Mutating a nanobody against a DUF1476 domain-containing protein

The starting design was a nanobody of 126 residues, and it had no well-defined place on its target, a DUF1476 domain-containing protein from Rhodospirillaceae. Every structure and every binding outcome here was predicted by computer, and none was measured in an experiment.

The target sequence: MSNVFDDRKKAFEAKYQHDEEQRFRLVSHRNHLFGLWAAEALGLTGADAETYARGVVEVELTARGEDAVIGRVLGDLAARGIDIGEGRLRIKLEKCQGQAEARERAHPREPF

The starting nanobody: EVQLVESGGGLVQPGGSLRLSCAASGRTSSIEAMAWFRQAPGQEREFVAGILVKFGATLYADSVRGRFTNSRDNSKNTLYLQMNSLRAEDTAVYYCAASRTFGALGIRRESSYDYWGQGTLVTVSS

Structure prediction before any mutation:
Amino acid sequence: MSNVFDDRKKAFEAKYQHDEEQRFRLVSHRNHLFGLWAAEALGLTGADAETYARGVVEVELTARGEDAVIGRVLGDLAARGIDIGEGRLRIKLEKCQGQAEARERAHPREPF
Amino acid sequence: EVQLVESGGGLVQPGGSLRLSCAASGRTSSIEAMAWFRQAPGQEREFVAGILVKFGATLYADSVRGRFTNSRDNSKNTLYLQMNSLRAEDTAVYYCAASRTFGALGIRRESSYDYWGQGTLVTVSS
Repeated sequence: MSNVFDDRKKAFEAKYQHDEEQRFRLVSHRNHLFGLWAAEALGLTGADAETYARGVVEVELTARGEDAVIGRVLGDLAARGIDIGEGRLRIKLEKCQGQAEARERAHPREPF
Repeated sequence: EVQLVESGGGLVQPGGSLRLSCAASGRTSSIEAMAWFRQAPGQEREFVAGILVKFGATLYADSVRGRFTNSRDNSKNTLYLQMNSLRAEDTAVYYCAASRTFGALGIRRESSYDYWGQGTLVTVSS
């Protein structure tokens, strides 16, 4: 059953799979960048900052979605009395998204 | 092509500990995720623990959280599973798996993994 419609269906399914993999890579990188920034705001340095950022990446593996990541960081900041609200966190997350996207465009075929 | 070899299985009493190793060889620089799965007699294979290689981010099955620690030595391309407070229900063949490409919903799914070891048997009995 090889014809133009079957070829289009296969191409769509392959593109969907590829797009989902790319989205996950971008989100993981974005969350790592966001986590490092949040660690600095929390006063963490060196290995402690990296451990915190790793924890932010892990949020996507369990709770999925920007709201979960924002909520985790917002809660951590609030617990230390640091006055950075949800709106500023979303702006920063968008900047981290842009940084992750720029890296992907520069290195589109590199392993994750 | 990647080859995975598990080791460290054996017989242990309830409450004991074991450390499993999974040595990866071949074209390992392309590996993006690694995981442990296990299969008890008469059961479907189930996810135990996974790790994203780049950031070291880990995920655990609820049944092992707090008892098992997943870690990776990048210089040796070796994945470790430290298993503490072992119970009879942990008895299974443990498999190491690796994936070159990884999607958001796939760390727990067998179909996400391209390469599999032959397994190592862990028996927990009194």

Residues are numbered sequentially along each chain, without an antibody numbering scheme. The mutations fell in the binder's three recognition loops, CDR1, CDR2 and CDR3. Each mutant was made from, and compared with, the current lead, meaning the best design up to that point.

1. Predicted engagement of the target by the Gly56→Asp/Thr58→Asn mutant waned. These CDR2 mutations put an acid in place of a flexible glycine and an amide in place of a small hydroxyl side chain. Neither design could be placed reliably on the target, so no contacts explained the decline. The starting design remained the current lead.

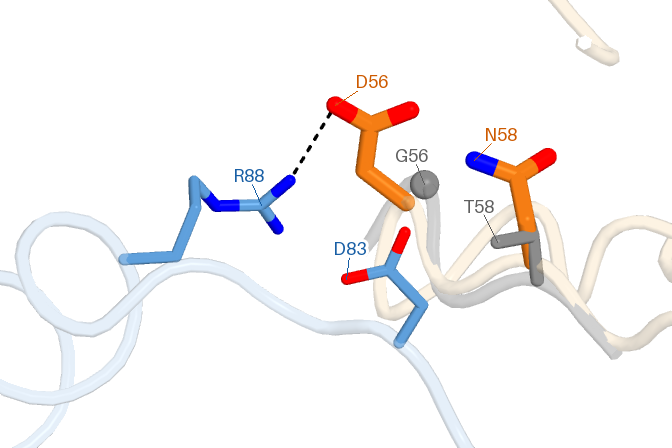
Gly56→Asp/Thr58→Asn with target Asp83 and Arg88, the old binder laid onto the new pose, with old side chains in gray, new ones in orange and target residues in blue. Here and below, any dashes link polar atoms that lie close in one sampled model; the discussion ignores those that don't recur across predictions.

2. Following Lys54→Arg/Gly56→Glu, the nanobody was predicted to bind more weakly. CDR2 kept a positive charge at position 54 and again received an acid at 56. Its placement was still uncertain, leaving the cause open, and both mutations were dropped.

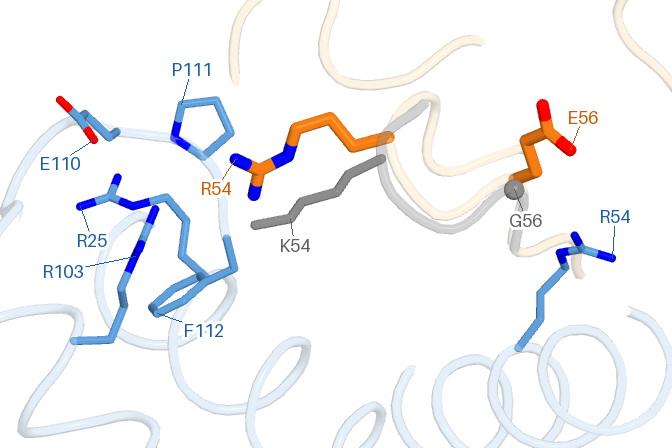
Binder mutations Lys54→Arg/Gly56→Glu, with the target's Arg25, Arg54, Arg103, Glu110 and Phe112.

3. The bottom line on Ser29→Trp/Glu32→Gln/Gly56→Glu/Arg100→Glu was poorer predicted binding. CDR1 gained a bulky ring and lost an acid, CDR2 gained an acid, and one CDR3 charge was reversed. No dependable interface emerged, and the set was discarded. All three mutants with an acid at binder position 56 had lost ground, though none tested it alone.

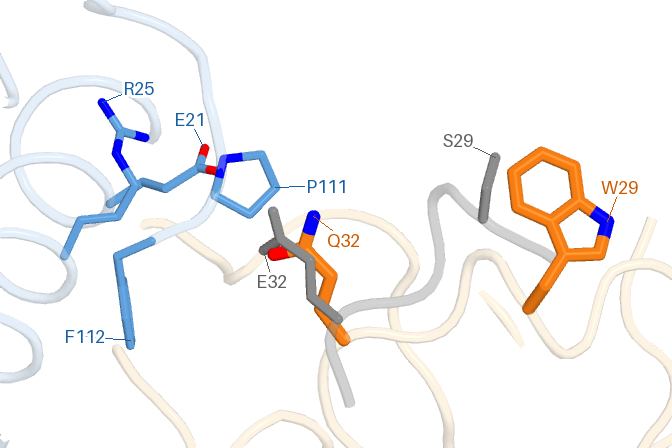
Ser29→Trp/Glu32→Gln, with target Glu21, Arg25, Pro111 and Phe112.

4. With Leu52→Phe/Leu105→Tyr in place, computed binding was weaker than for the current lead. Aromatic rings replaced one leucine in CDR2 and another in CDR3. The added bulk gave the nanobody no definite site, so there were no contacts to interpret, and the starting design stayed.

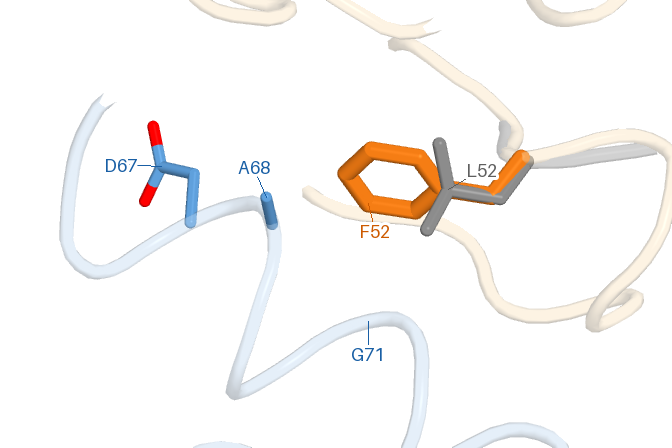
Leu52→Phe with target Asp67, Ala68 and Gly71, the old binder laid onto the new pose.

5. In this binder, Thr101→Gly/Phe102→Tyr/Gly103→Thr/Ala104→Leu boosted predicted binding greatly. For the first time the nanobody took up a defined position, with this stretch of CDR3 against the target's helices. Its Tyr102 lay against target Phe24 and hydrogen-bonded to target Ser28, while its Leu104 packed against target Phe24 and Leu61. Binder Thr103 rested on target Glu20 and Glu21, and binder Gly101 only grazed Glu21. Plausibly, leucine covered a hydrophobic patch better than alanine could, and tyrosine added a polar anchor beside it. The four mutations shared the credit, and this mutant became the current lead.

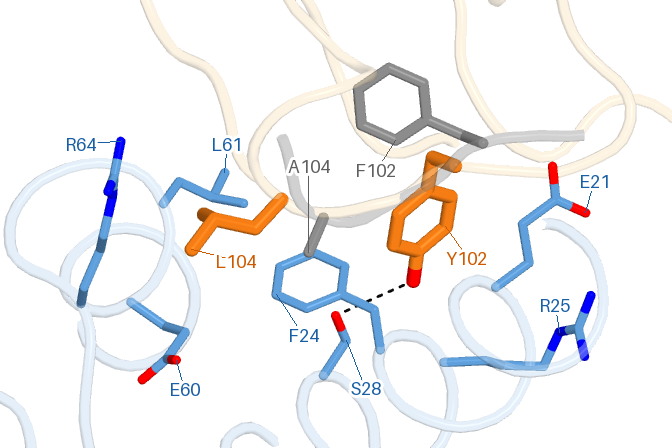
Phe102→Tyr/Ala104→Leu, with target residues including Glu21, Phe24, Ser28 and Leu61.

6. Modelled engagement by the Thr58→Ser/Leu105→Arg mutant intensified. In CDR2, Thr58 had made two hydrogen bonds to target Glu58, and serine kept only the one from its backbone. In CDR3, Leu105 had brushed target Arg64, whereas the new arginine found no lasting partner. Binder Phe55 also lost its backbone hydrogen bond to target Arg54. These losses did not explain the gain, but both mutations were carried forward in the new lead.

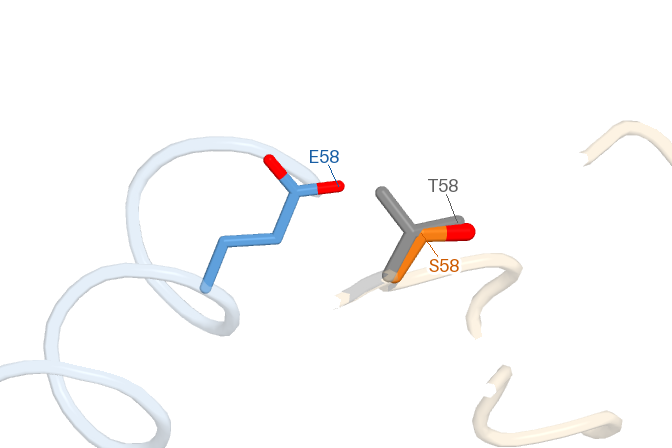
Binder mutation Thr58→Ser, with the target's Glu58.

7. Following Leu104→Phe/Arg108→Lys, both in CDR3, the nanobody was expected to bind more weakly. Phenylalanine kept the leucine's contacts with target Phe24, Leu61 and Arg64 and added Glu60. Elsewhere, binder Leu52 reached target Phe24, and binder Phe55 regained its bond to target Arg54. However, binder Arg108 had hydrogen-bonded to the backbone of target Leu61, and lysine held on to nothing. Arginine's longer reach and several hydrogen-bond donors may have mattered more than the added packing, although the larger ring could also have been at fault. The current lead was retained.

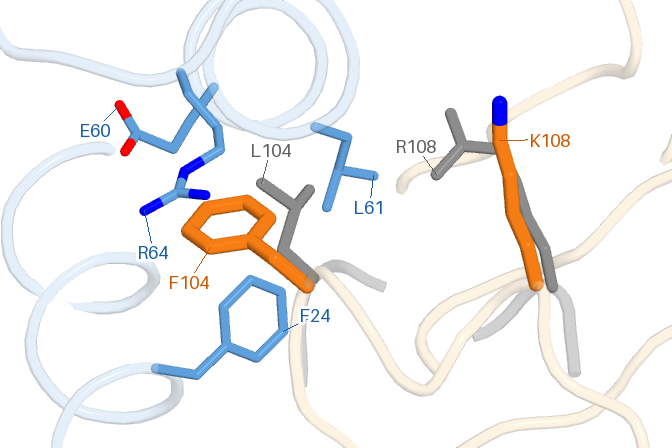
Leu104→Phe/Arg108→Lys, with target Phe24, Glu60, Leu61 and Arg64.

8. The bottom line on Ser29→Gly/Ser58→Val/Arg100→Ile/Arg108→Lys was much poorer predicted binding, and the nanobody no longer had a clear position. Binder Ser29 and Arg100 had only skimmed target Phe112 and Arg109, respectively. Binder Ser58 and Arg108 had supplied hydrogen bonds to target Glu58 and Leu61, which made the branched valine and the lysine the likelier culprits. None of the four was kept.

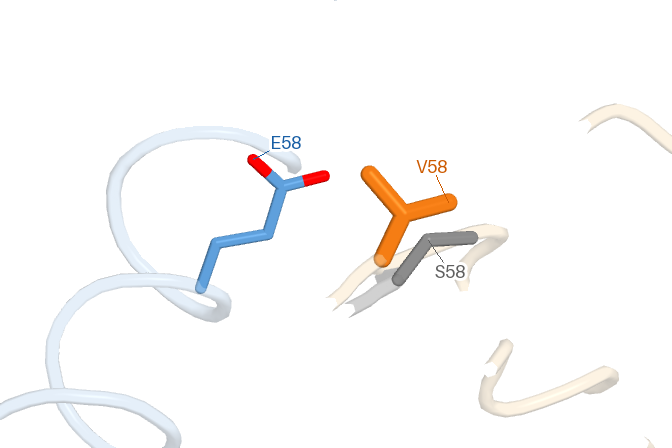
Binder mutation Ser58→Val, with the target's Glu58.

9. With Val53→Leu/Phe55→Ile/Ser58→Pro/Arg108→Lys in place, modelled binding was far weaker than for the current lead, which stayed. In CDR2, Val53 had made no stable contact, but Phe55 had nestled against target Ser28, His29 and His32. Isoleucine removed that flat ring, proline constrained the backbone that had bonded to target Glu58, and binder Arg108 was lost again. Any of these could have contributed, and the mutant's placement was too uncertain to say which.

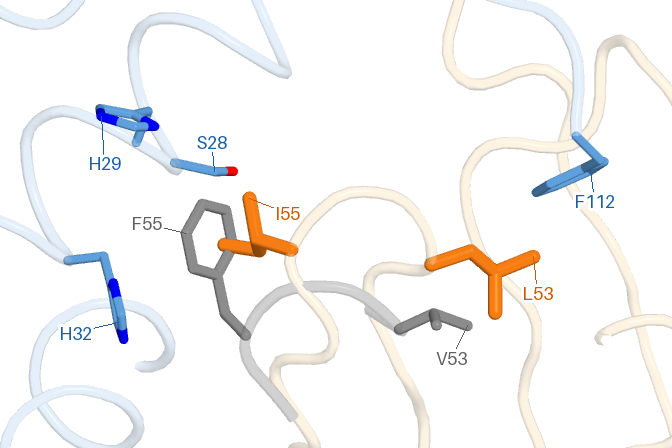
Val53→Leu/Phe55→Ile, with target Ser28, His29, His32 and Phe112.

10. In this binder, Val53→Thr/Gly56→Phe/Leu104→Tyr/Arg108→Leu sharply reduced predicted binding. The CDR2 contacts hardly changed: position 53 still had no regular partner, and position 56 still only grazed target Arg54 and Glu58. In CDR3, Tyr104 kept target Phe24 and Arg64 and added Glu60 and Ala63, but gave up Leu61. Binder Leu108, with no side-chain donor, could not bond to that residue's backbone. Losing both holds on target Leu61 seemed the likeliest explanation, and the mutant was set aside.

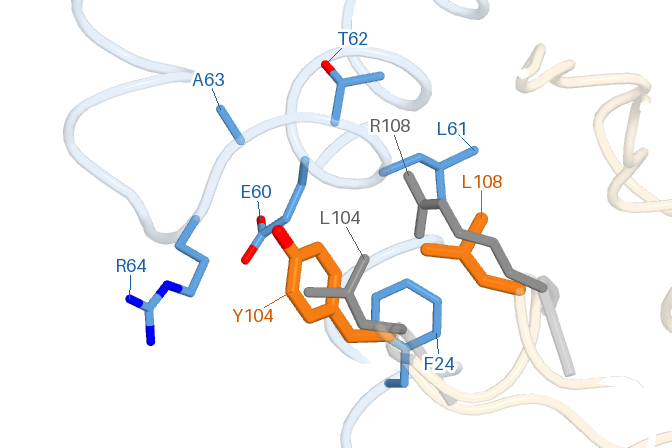
Leu104→Tyr/Arg108→Leu, with target Phe24 and Glu60 through Arg64.

11. Predicted engagement by the Ser29→Ala/Leu59→Ile mutant persisted essentially unchanged. In CDR1, alanine gave up the serine's faint contact with target Phe112. In CDR2, isoleucine preserved the leucine's packing against target Leu61 and extended it to Thr62. Both positions appeared to tolerate a conservative exchange, but the current lead was not replaced.

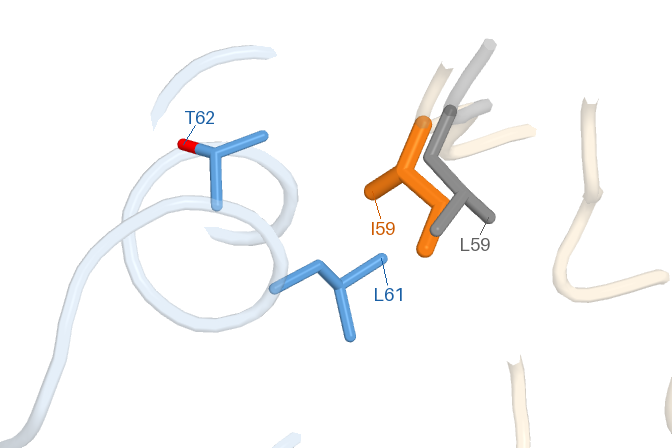
Leu59→Ile, with target Leu61 and Thr62.

12. Following Glu32→Met/Tyr102→His, the nanobody was computed to bind far more weakly, with no settled orientation. Glu32 in CDR1 had formed salt bridges with target Arg25 and Arg109, which neutral methionine could not do. In CDR3, the smaller, more polar histidine was probably a poor substitute for tyrosine against target Phe24 and Ser28. The two effects could not be separated, and neither mutation was kept.

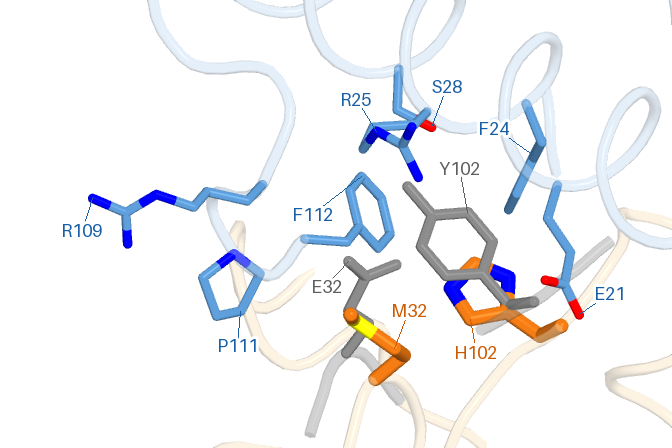
Glu32→Met/Tyr102→His, with target residues including Phe24, Arg25, Ser28 and Arg109.

13. The bottom line on Ser29→Lys/Ser30→Tyr/Tyr102→Val/Ile107→Val was predicted binding about the same as before. The two CDR1 serines had scarcely reached the target's C-terminal tail. Now binder Lys29 formed a salt bridge with target Glu110, while binder Tyr30 packed and hydrogen-bonded along target Arg109 to Phe112. In CDR3, Val102 stayed against target Phe24 but lost the bond to Ser28. Binder Val107 also met target Phe24, where isoleucine had only brushed target Leu61, and binder Leu52 joined it there. The new contacts may have offset the loss of Tyr102, but they brought no net gain, and the current lead stood.

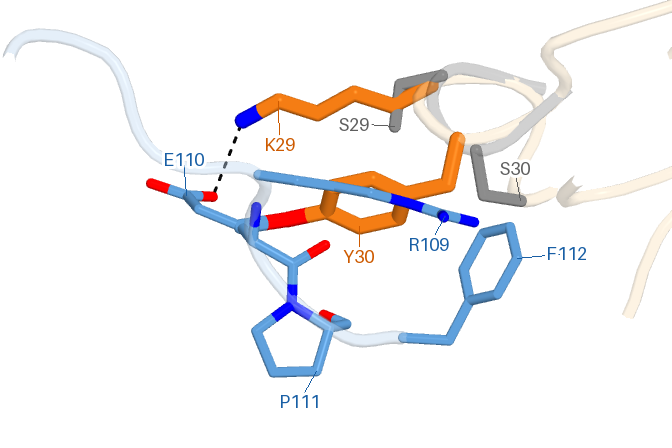
Ser29→Lys/Ser30→Tyr, with target Arg109, Glu110, Pro111 and Phe112.

14. With Tyr102→Glu/Leu104→Tyr in place, expected binding was weaker than for the current lead, and the nanobody sat differently. Both CDR3 positions left target Phe24. Binder Glu102 had no consistent partner, while binder Tyr104 hydrogen-bonded to target Glu21 and leaned on target Arg109. A carboxylate is costly to bury against a hydrophobic surface, which may have encouraged the shift, as may the bulkier side chain at 104. The pair was dropped.

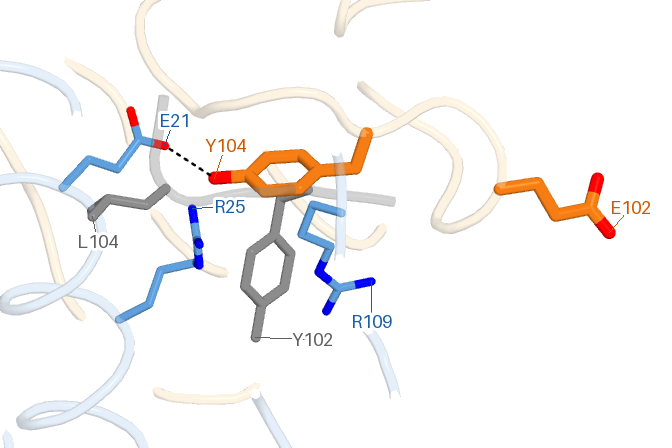
Tyr102→Glu/Leu104→Tyr with target Glu21, Arg25 and Arg109, the old binder laid onto the new pose.

15. In this binder, Ala57→Val/Tyr102→Arg reduced modelled binding severely and left no reliable arrangement of the complex. Ala57 in CDR2 had fitted against target Val57 and Glu58, where a branched side chain may have lacked room. Arginine at binder position 102 again offered a charge to target Phe24, this time a positive one that the neighboring target Arg25 might repel. Either could have been responsible, and the current lead held.

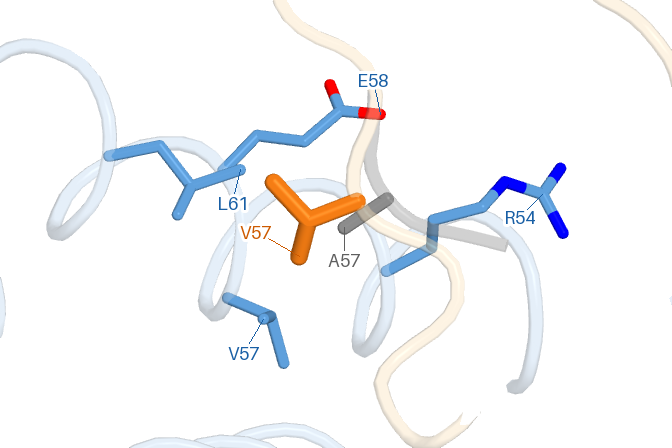
Binder mutation Ala57→Val with the target's Arg54, Val57, Glu58 and Leu61, the mutant laid onto the earlier design's pose.

16. Computed engagement by the Phe55→Tyr/Glu110→Ala mutant intensified. In CDR2, tyrosine kept a ring against target Ser28 and His32, and a hydrogen bond to the backbone of target His29 replaced the packing on that residue. The binder's position 110, in CDR3, had no persistent target contact before or after. The added hydroxyl was therefore the more obvious explanation, though removing a negative charge could have helped indirectly. Both mutations passed into the current lead.

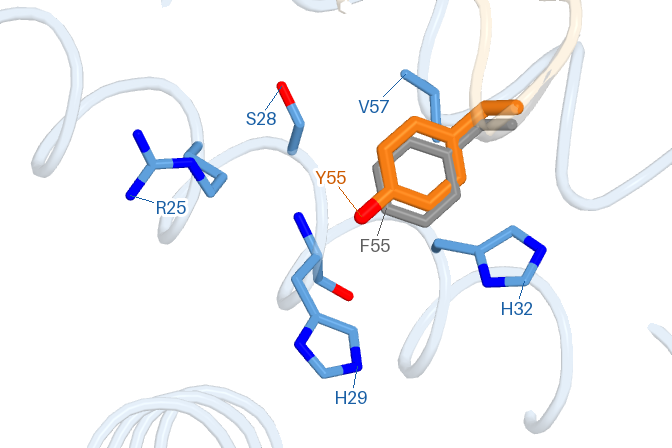
Phe55→Tyr, with target Arg25, Ser28, His29, His32 and Val57.

17. Following Ser58→Thr/Ser99→Gly, the nanobody was predicted to bind much more weakly. Threonine restored the second hydrogen bond from CDR2 to target Glu58. Position 99 in CDR3 made no regular target contact in either design, yet binder Thr103 lost its packing against target Phe24. Glycine may have loosened the loop. Threonine at 58 had also been on the weaker side of the comparison in mutant 6, so it could not be cleared. Neither mutation was retained.

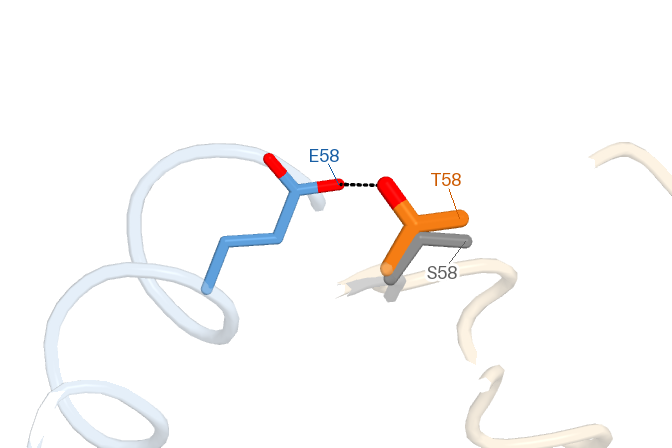
Binder mutation Ser58→Thr, with the target's Glu58.

18. The bottom line on Leu52→Phe/Tyr55→Val was far poorer computed binding, without a trustworthy position on the target. In CDR2, Leu52 had by now come to rest against target Leu61, and phenylalanine may have crowded that spot. Valine removed both the ring that lay on target Ser28 and His32 and the hydroxyl suited to the backbone of His29. The blame could not be divided, and the current lead was unchanged.

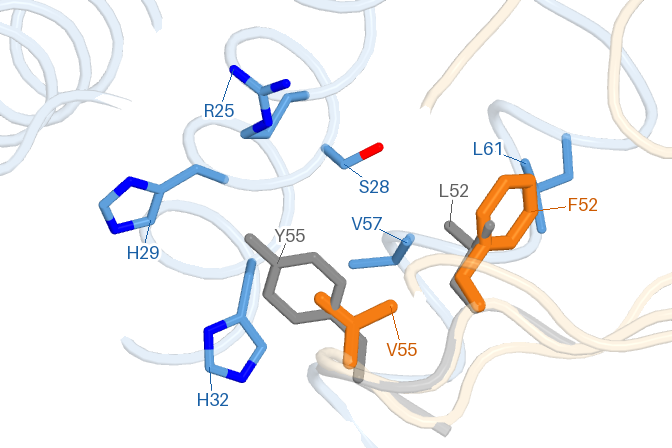
Leu52→Phe/Tyr55→Val with target residues including Ser28, His29, His32 and Leu61, the mutant laid onto the earlier design's pose.

19. With Glu32→Ser/Tyr55→Arg/Ser58→Pro/Leu59→Asp in place, predicted binding was far weaker than for the current lead, and the complex became ill-defined. CDR1 lost the acid that had paired with target Arg25 and Arg109. CDR2 lost its ring at 55, received a proline where its backbone had bonded to target Glu58, and carried a charge where leucine had covered target Leu61. Each was a plausible cause, and all were discarded.

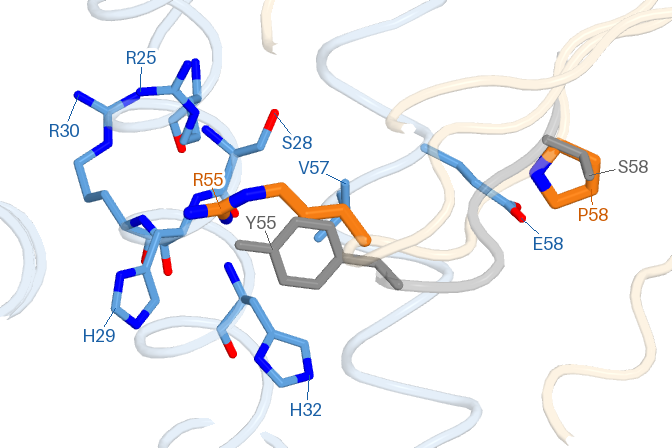
Tyr55→Arg/Ser58→Pro with target residues including Ser28, His29, His32 and Glu58, the mutant laid onto the earlier design's pose.

The best design overall was mutant 16, which carried Phe55→Tyr/Thr58→Ser/Thr101→Gly/Phe102→Tyr/Gly103→Thr/Ala104→Leu/Leu105→Arg/Glu110→Ala. Its predicted binding was far better than that of the starting design, although confidence in its modelled interface was only moderate.

The final sequence: EVQLVESGGGLVQPGGSLRLSCAASGRTSSIEAMAWFRQAPGQEREFVAGILVKYGASLYADSVRGRFTNSRDNSKNTLYLQMNSLRAEDTAVYYCAASRGYTLRGIRRASSYDYWGQGTLVTVSS

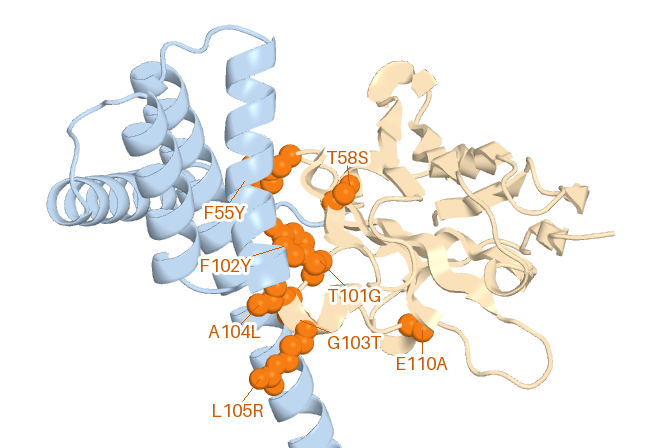
The whole final complex, with the target in pale blue, the binder in pale orange and the side chains that differ from the start as orange spheres.

So what did this target want from a binder? The predictions favored covering target Phe24 and Leu61 with uncharged, largely hydrophobic side chains. In CDR3, Leu104 spanned both, Tyr102 combined packing on Phe24 with a hydrogen bond to target Ser28, and Thr103 reached from Phe24 to target Glu20 and Glu21. From CDR2, Leu52 and Leu59 closed in on target Leu61, and isoleucine appeared acceptable at 59.

Around that patch, the predictions favored particular polar partners on the binder: an acid at 32 for target Arg25 and Arg109, arginine at 108 for the backbone of target Leu61, and an aromatic ring at 55, probably best as tyrosine, for target Ser28, His29 and His32. Small side chains at binder positions 57 and 58 suited the approach to target Val57 and Glu58, and the backbone of binder Arg100 bonded to target Arg109.

The predictions went against mutants with a charge at binder position 102, an aromatic ring at 52 or 104, proline at 58, glycine at 99, no ring at 55, or a replacement for Glu32 or Arg108. Every mutant carried several mutations, so each of these preferences remained an inference. Extra contacts alone, including those with the target's tail, were no guarantee of better predicted binding, and the favored designs kept the hydrophobic patch and its polar anchors engaged together.